Biochemist: A phenylalanine stands out among the largely polar residues of this site, on a co-chaperone DjlA N-terminal domain-containing protein from Planctomycetota.

The target sequence is MADFPEPADERGDSAESCSDVPDGAAVFPLIPDELGIHPLLLAVIHAVVFFDGSDVEVINDAAANEALNYFATYLQRLRGPDLMRIREDMDCLIAFGKQEGWPKEEMQFLQGFLKEFGVGQGKVQQDVL

The starting minibinder is NIMNKEELEEFVKKRLKKYNIIEKMLEEEIEEFIKEAERKGMDPEEYKKILKALRKELKLFRKEKMKFRIHAQQYRRILEELEQ

Folding the sequences together gives this model.
């Protein structure tokens, strides 16, 4: 997974999203309701950013990696219309981030998210080995 | 070249064994650094800087191990679907 930039204390001007974030914690920006992105997808993305991007003083990295493996287990069950919805919502989120001028690291994280978690069908040998 | 189930699990087992050996070596490197820094009375700022770098190296290696586990799981699911 790509390194994630620091939370939006430089970029977020929303009073609702920037308060008491502990030092070293990675927090994904709050996404506007009108984008219609699946709320469970947003919850998972926020959790992934927190587990993967936070300093080891905030979250034990071995424990975080085990949690992320379980996220991957469940995300890989996405099929059919559910998978199509998630792909559409990820595209919408990526377009929004481009419009907002999000940092390269954040954009790389979003663009690689489904592939890094093994979501969908792909070339198995080249991707794994 | 597509592995069958038995070939995949043997490959995964061997690769995870190698990851685990290296991970343990990195963990031991941190433990030895801490012992040596304490014995020598290392400057606190130098100590913090080196320890942070060592822990970051271990974190990055654990992330590579995690990525391998995730994609091995994806491979398993694809093989199961091909057998249907």
């Amino acid at each position: 997974m790509a390194d994630f930039p620091e939370p939006a204390d430089e970029r977020g001007d929303s009073a609702e999203s920037c308060s008491d974030v502990p030092d070293g914690a990675a927090v994904f920006p709050l996404i506007p309701d009108e984008l219609g992105i699946h709320p469970l997808l947003l919850a998972v993305i926020h959790a992934v950013v927190f587990f993967d991007g936070s300093d080891v003083e905030v979250i034990n990295d071995a424990a975080a990696n085990e949690a992320l493996n379980y996220f991957a287990t469940y995300l890989q069950r996405l099929r059919g219309p559910d998978l199509m919805r998630i792909r559409e919502d990820m595209d919408c989120l990526i377009a929004f981030g481009k419009q907002e001028g999000w940092p390269k690291e954040e954009m790389q994280f979003l663009q690689g998210f489904l592939k890094e978690f093994g979501v969908g069908q792909g070339k198995v040998q080249q991707d794994v080995l | 070249n597509i592995m069958n189930k038995e070939e995949l699990e043997e490959f995964v087992k061997k690769r995870l064994k190698k990851y685990n050996i290296i991970e343990k070596m990195l963990e031991e490197e941190i433990e030895e650094f801490i012992k040596e820094a304490e014995r020598k009375g290392m400057d606190p700022e130098e100590y913090k800087k080196i320890l942070k770098a060592l822990r970051k190296e271990l974190k990055l290696f654990r992330k590579e191990k995690m990525k391998f586990r995730i994609h091995a799981q994806q491979y398993r699911r694809i093989l199961e679907e091909l057998e249907q």

Structural biologist: Nothing here has been made or assayed, so all structures and outcomes are predictions. The binder meets the target mainly through its second helix.

Biochemist: Taking the best design so far as the template, what does K63→I + A72→L do?

Structural biologist: Predicted binding is far weaker, with no reliable pose. Binder K63 has a salt bridge to target D52 and rests against target M1, while binder A72 has no steady contact. Isoleucine cannot keep that bridge, a plausible cause, though the swaps aren't separated.

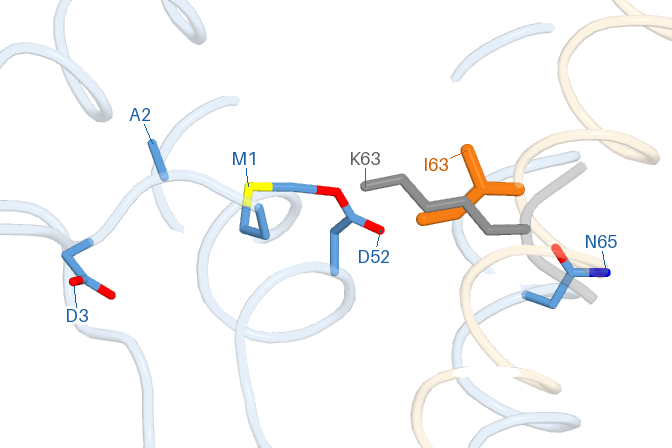
K63→I near target M1, D52 and N65, with the old side chain gray, the new one orange and target residues blue. The close-ups each come from a single predicted structure, whose polar contacts are dashed; the text counts only contacts that most of the models share.

Biochemist: And F11→I + Q74→Y?

Structural biologist: That mutant ranks far worse and cannot be placed confidently. In the template, first-helix F11 leans on target L129, while Q74 touches target G118 and makes a backbone hydrogen bond to target Q76. Tyrosine may crowd that glycine-rich loop, or the phenylalanine may be missed.

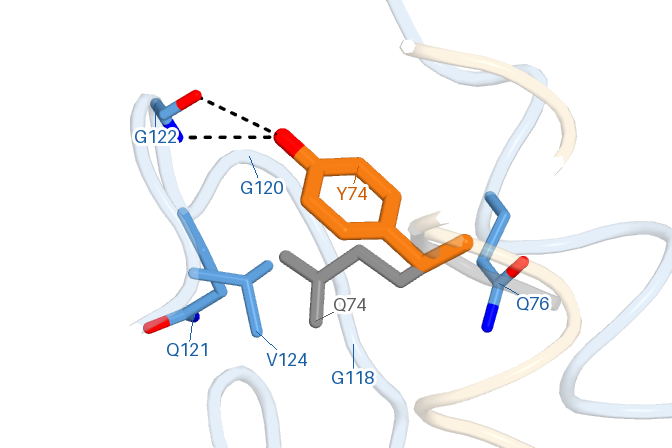
Q74→Y beside target Q76, G118 and G120.

Biochemist: What about K63→D + Q73→K?

Structural biologist: Predicted affinity falls sharply, and the pose is uncertain. Aspartate would face target D52 with a like charge. Binder Q73 normally hydrogen-bonds to target T73, a role lysine may fill poorly.

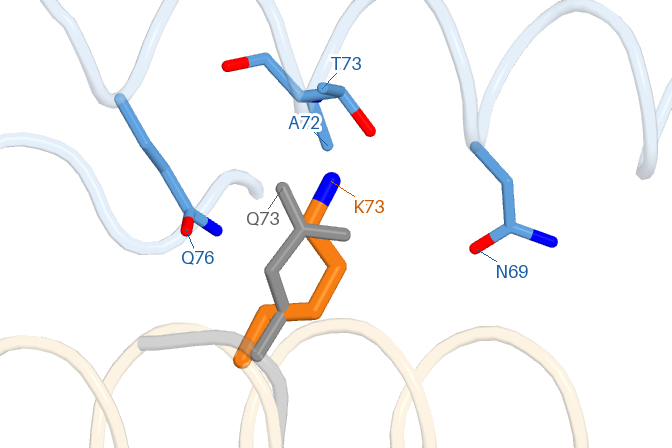
Q73→K overlaid on the template's pose, near target N69, T73 and Q76.

Biochemist: How does N1→S + K56→I fare?

Structural biologist: It ranks better and becomes the template. The binder's first residue trades a backbone hydrogen bond to target Q125 for a glancing contact. Binder I56 grazes target V56, where lysine had no steady partner. Nearby, binder K52 gains a salt bridge to target D55 and contact with E57, so the benefit may be indirect.

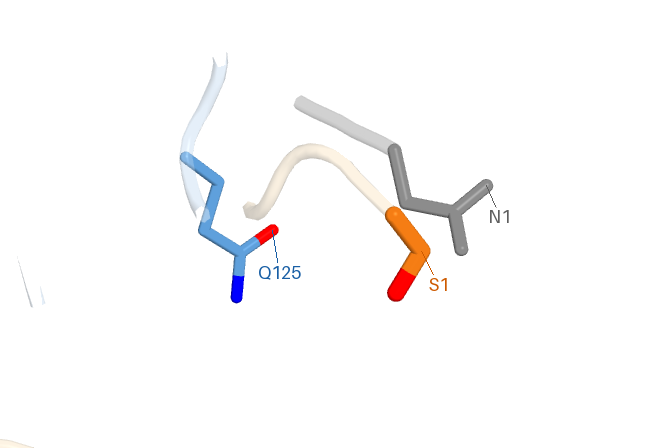
N1→S beside target Q125.

Biochemist: What happens with R69→Y + E81→F?

Structural biologist: The modelled interaction gets much weaker, leaving no dependable pose. Binder R69 pairs with target E66, and binder E81 with target R79. Neutral rings cannot form either salt bridge, which probably contributes.

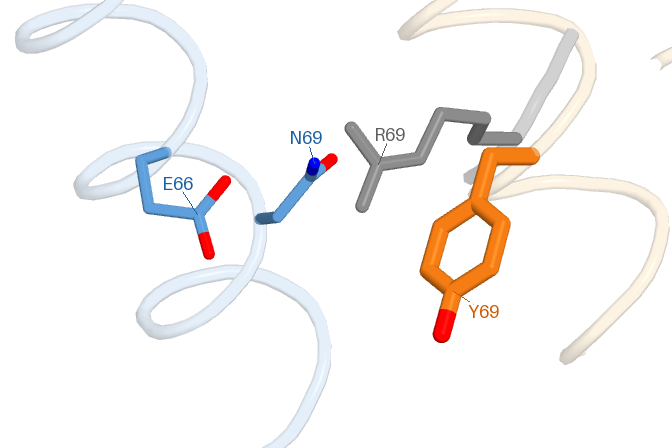
R69→Y beside target E66 and N69.

Biochemist: And F11→W + Y75→F + I78→V?

Structural biologist: It is a poorer predicted binder. Tryptophan keeps the contact with target L129, but binder position 75 shifts from L129 to target V124, and the shorter valine loses target G122. Binder K52 also loses its bridge to target D55. These losses may outweigh a new hydrogen bond from binder R77 to target Q76.

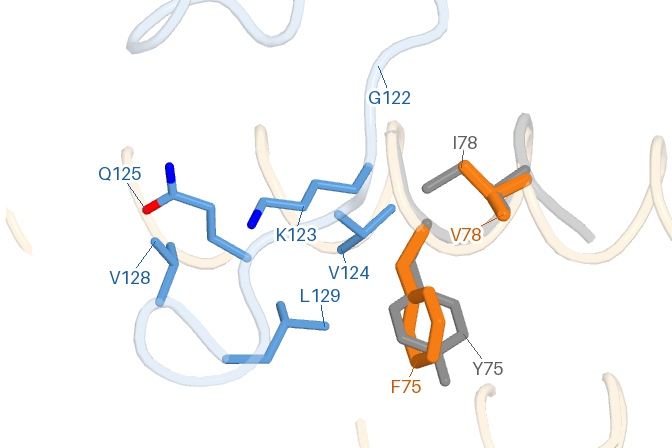
Y75→F + I78→V near target G122, V124 and L129.

Biochemist: What does M66→L + I78→D give?

Structural biologist: Predicted affinity rises, and both swaps carry forward. Leucine keeps methionine's contacts with target N65 and L68 and adds N69, to which binder Q73 now hydrogen-bonds. Binder position 78 moves from target G122 to V124, joined by binder L79, and binder S1 gains a backbone hydrogen bond to target Q126. Leucine may fit the target helix more snugly, but either swap could be responsible.

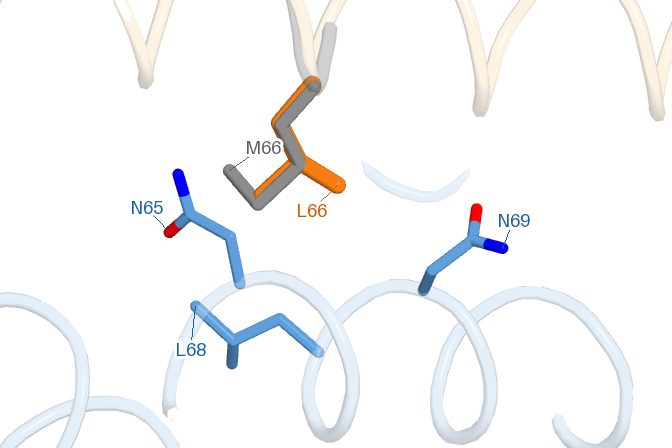
M66→L against target N65, L68 and N69.

Biochemist: How about R55→A + K59→Y + K63→I?

Structural biologist: This ranks far worse, without a trustworthy pose. In the template, R55 hydrogen-bonds to the backbone of target V56, K59 to those of target D52 and S54, and K63 pairs with D52's charge. Removing three positive side chains probably leaves this acidic stretch poorly matched.

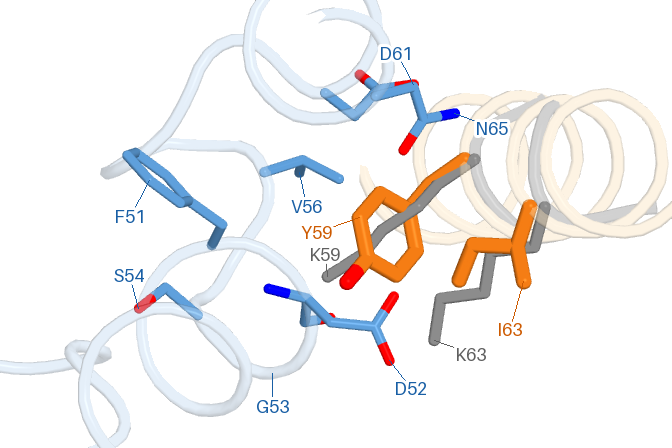
K59→Y + K63→I overlaid on the template's pose, near target D52, S54, V56 and D61.

Biochemist: And I21→A + F61→Y + Q74→K?

Structural biologist: Predicted binding is stronger, making this the template. Binder K74 keeps glutamine's contact with target G118 and adds backbone hydrogen bonds involving target Q76 and G120. Lysine's long reach may suit the loop's exposed carbonyls. Binder positions 21 and 61 have no steady target contact before or after, though they could affect the fold. At target Q126, contact from binder M3 replaces S1's hydrogen bond.

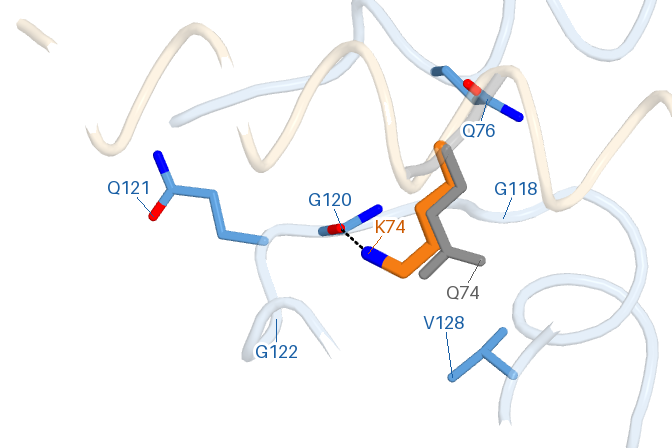
Q74→K beside target Q76, G118 and G120.

Biochemist: What comes of K52→R + K63→L?

Structural biologist: It is a much poorer predicted binder, with no settled pose. Binder K52 bridges to target D55 and E57, and arginine at least preserves its charge. Leucine cannot pair with target D52, making it the likelier culprit, although binder K63 is never changed alone.

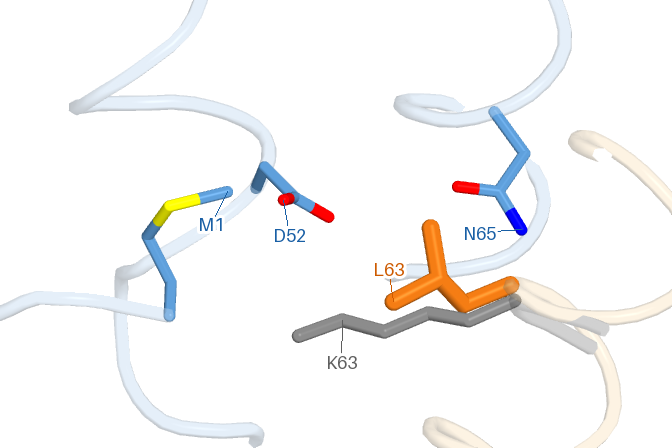
K63→L overlaid on the template's pose, near target M1, D52 and N65.

Biochemist: And F68→D + E81→I?

Structural biologist: The modelled interaction gets weaker. Binder F68 lies against target L129, which aspartate hardly reaches. Isoleucine still touches target R79 but gives up the salt bridge, and binder M3 and Y75 lose target Q126. Both lost packing and lost charge pairing could matter.

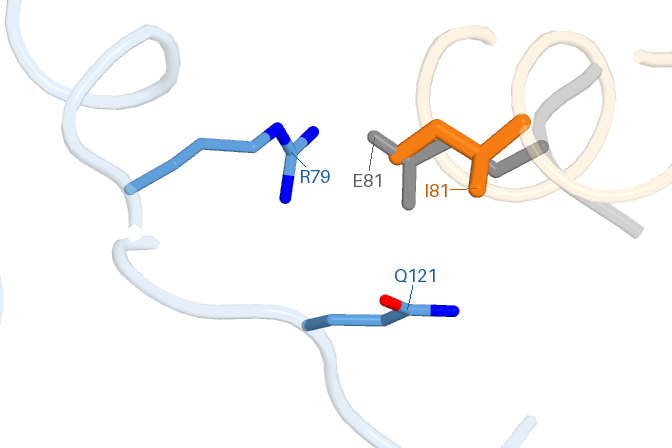
E81→I beside target R79 and Q121.

Biochemist: Where does R55→Y + L66→Y + E81→A land?

Structural biologist: It ranks far worse. Binder Y55 only brushes target V56, without arginine's hydrogen bond. Binder Y66 keeps target N65 and L68 but loses N69, and alanine abandons target R79. With losses all along the helix, no single swap can be blamed.

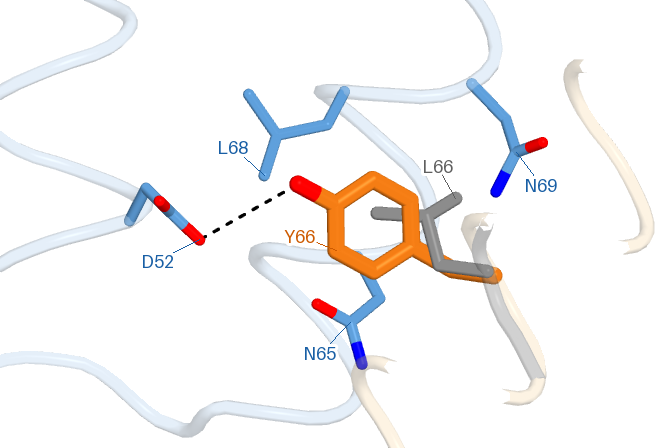
L66→Y near target D52, N65, L68 and N69.

Biochemist: What about F11→Y + I56→K + L66→S?

Structural biologist: Predicted affinity falls steeply. Tyrosine adds a hydrogen bond to target L129's backbone, and serine makes one to target N69, but serine loses leucine's hydrophobic contact with target L68. Binder K56 leaves target V56, and binder K52 loses its bridge to target D55 and its packing against E57. The new hydrogen bonds apparently cannot compensate.

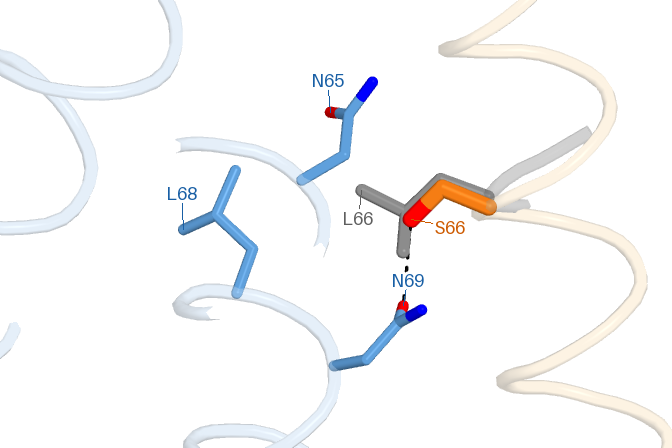
L66→S beside target N65, L68 and N69.

Biochemist: And K17→E + I22→V?

Structural biologist: Predicted binding is essentially unchanged, so the template stays. Both positions lie in the binder's first helix, without steady target contacts before or after, which may explain the tolerance.

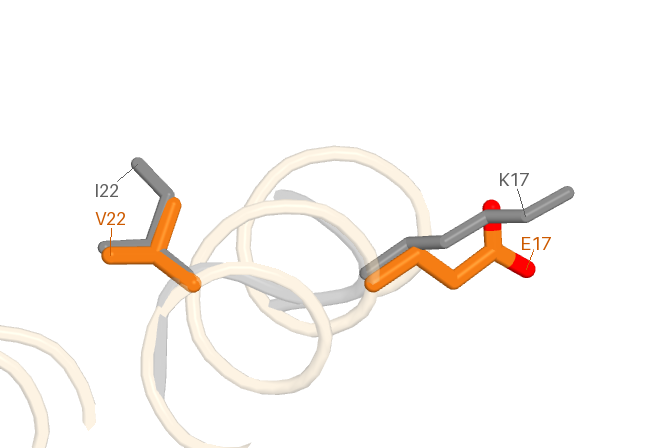
K17→E + I22→V, with no target residue close enough to draw.

Biochemist: How does I56→F + R69→S do?

Structural biologist: Predicted binding is weaker. Serine hydrogen-bonds to target N69 but cannot replace arginine's bridge to target E66. Phenylalanine loses the light touch on target V56, and binder K52 again loses its bridge to target D55. Reduced charge pairing is a reasonable explanation.

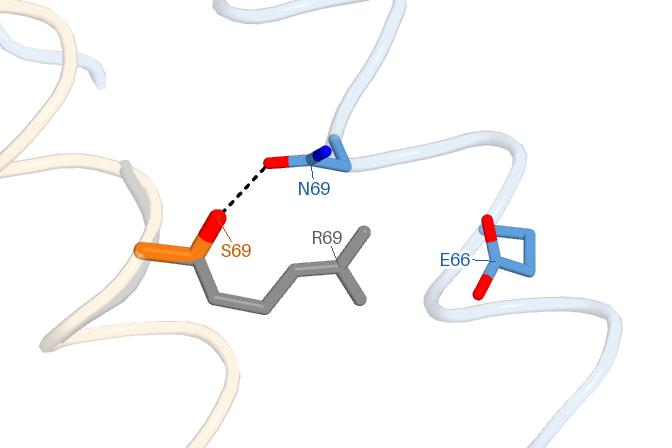
R69→S beside target E66 and N69.

Biochemist: And K74→L + D78→N?

Structural biologist: That mutant ranks worse. Leucine touches target Q121 in place of lysine's contacts with target Q76, G118 and G120. Asparagine exchanges packing against target V124 for a hydrogen bond to target G122's backbone, which seems insufficient to offset the losses.

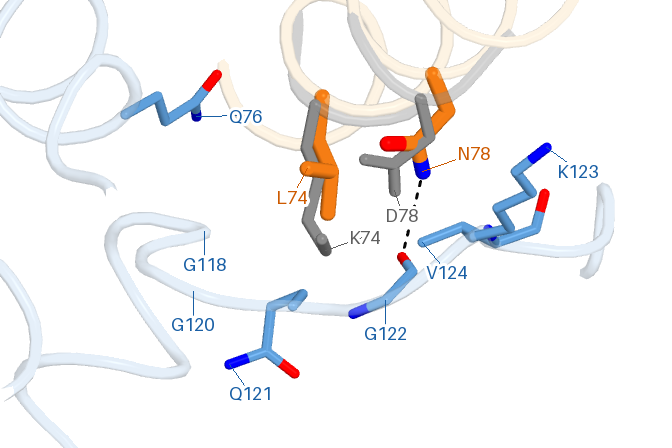
K74→L + D78→N near target Q76, G120, Q121, G122 and V124.

Biochemist: Which design is best overall?

Structural biologist: The template carrying N1→S + I21→A + K56→I + F61→Y + M66→L + Q74→K + I78→D. It ranks far better than the start, with a confidently predicted interface.

Its sequence is SIMNKEELEEFVKKRLKKYNAIEKMLEEEIEEFIKEAERKGMDPEEYKKILKALRIELKLYRKEKLKFRIHAQKYRRDLEELEQ

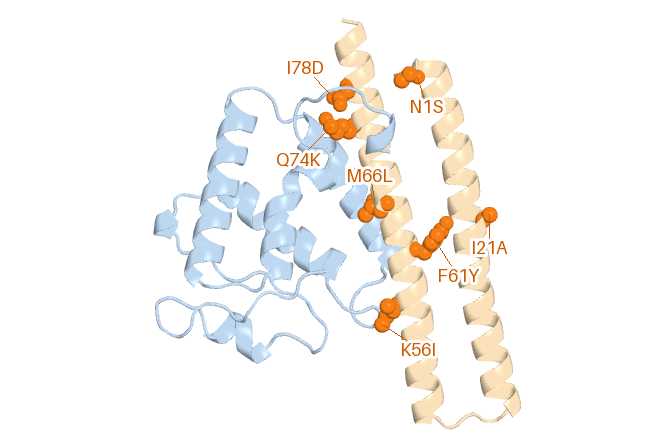
The final complex, with the target pale blue, the binder pale orange and side chains that differ from the start as orange spheres.

Biochemist: So what does this target want from a binder?

Structural biologist: The predictions favor a helix with positive side chains along the target's acidic stretch: binder K52 at target D55 and E57, R62 at D61, K63 at D52 and R69 at E66, with binder R55 and K59 donating hydrogen bonds to the target backbone. Farther along, the charges reverse, with binder E81 facing target R79.

They also favor leucine at binder position 66 against target L68, and lysine at 74 reaching the glycine-rich loop. Binder I70, never varied, covers target A72 and F117, while the binder's aromatic F11, F68 and Y75 gather around target L129.

Because the swaps come in groups, each preference is an inference. Still, the predictions argue against removing the salt bridges, especially binder K63's, putting serine or tyrosine at 66, or giving up hydrophobic packing merely to add a hydrogen bond.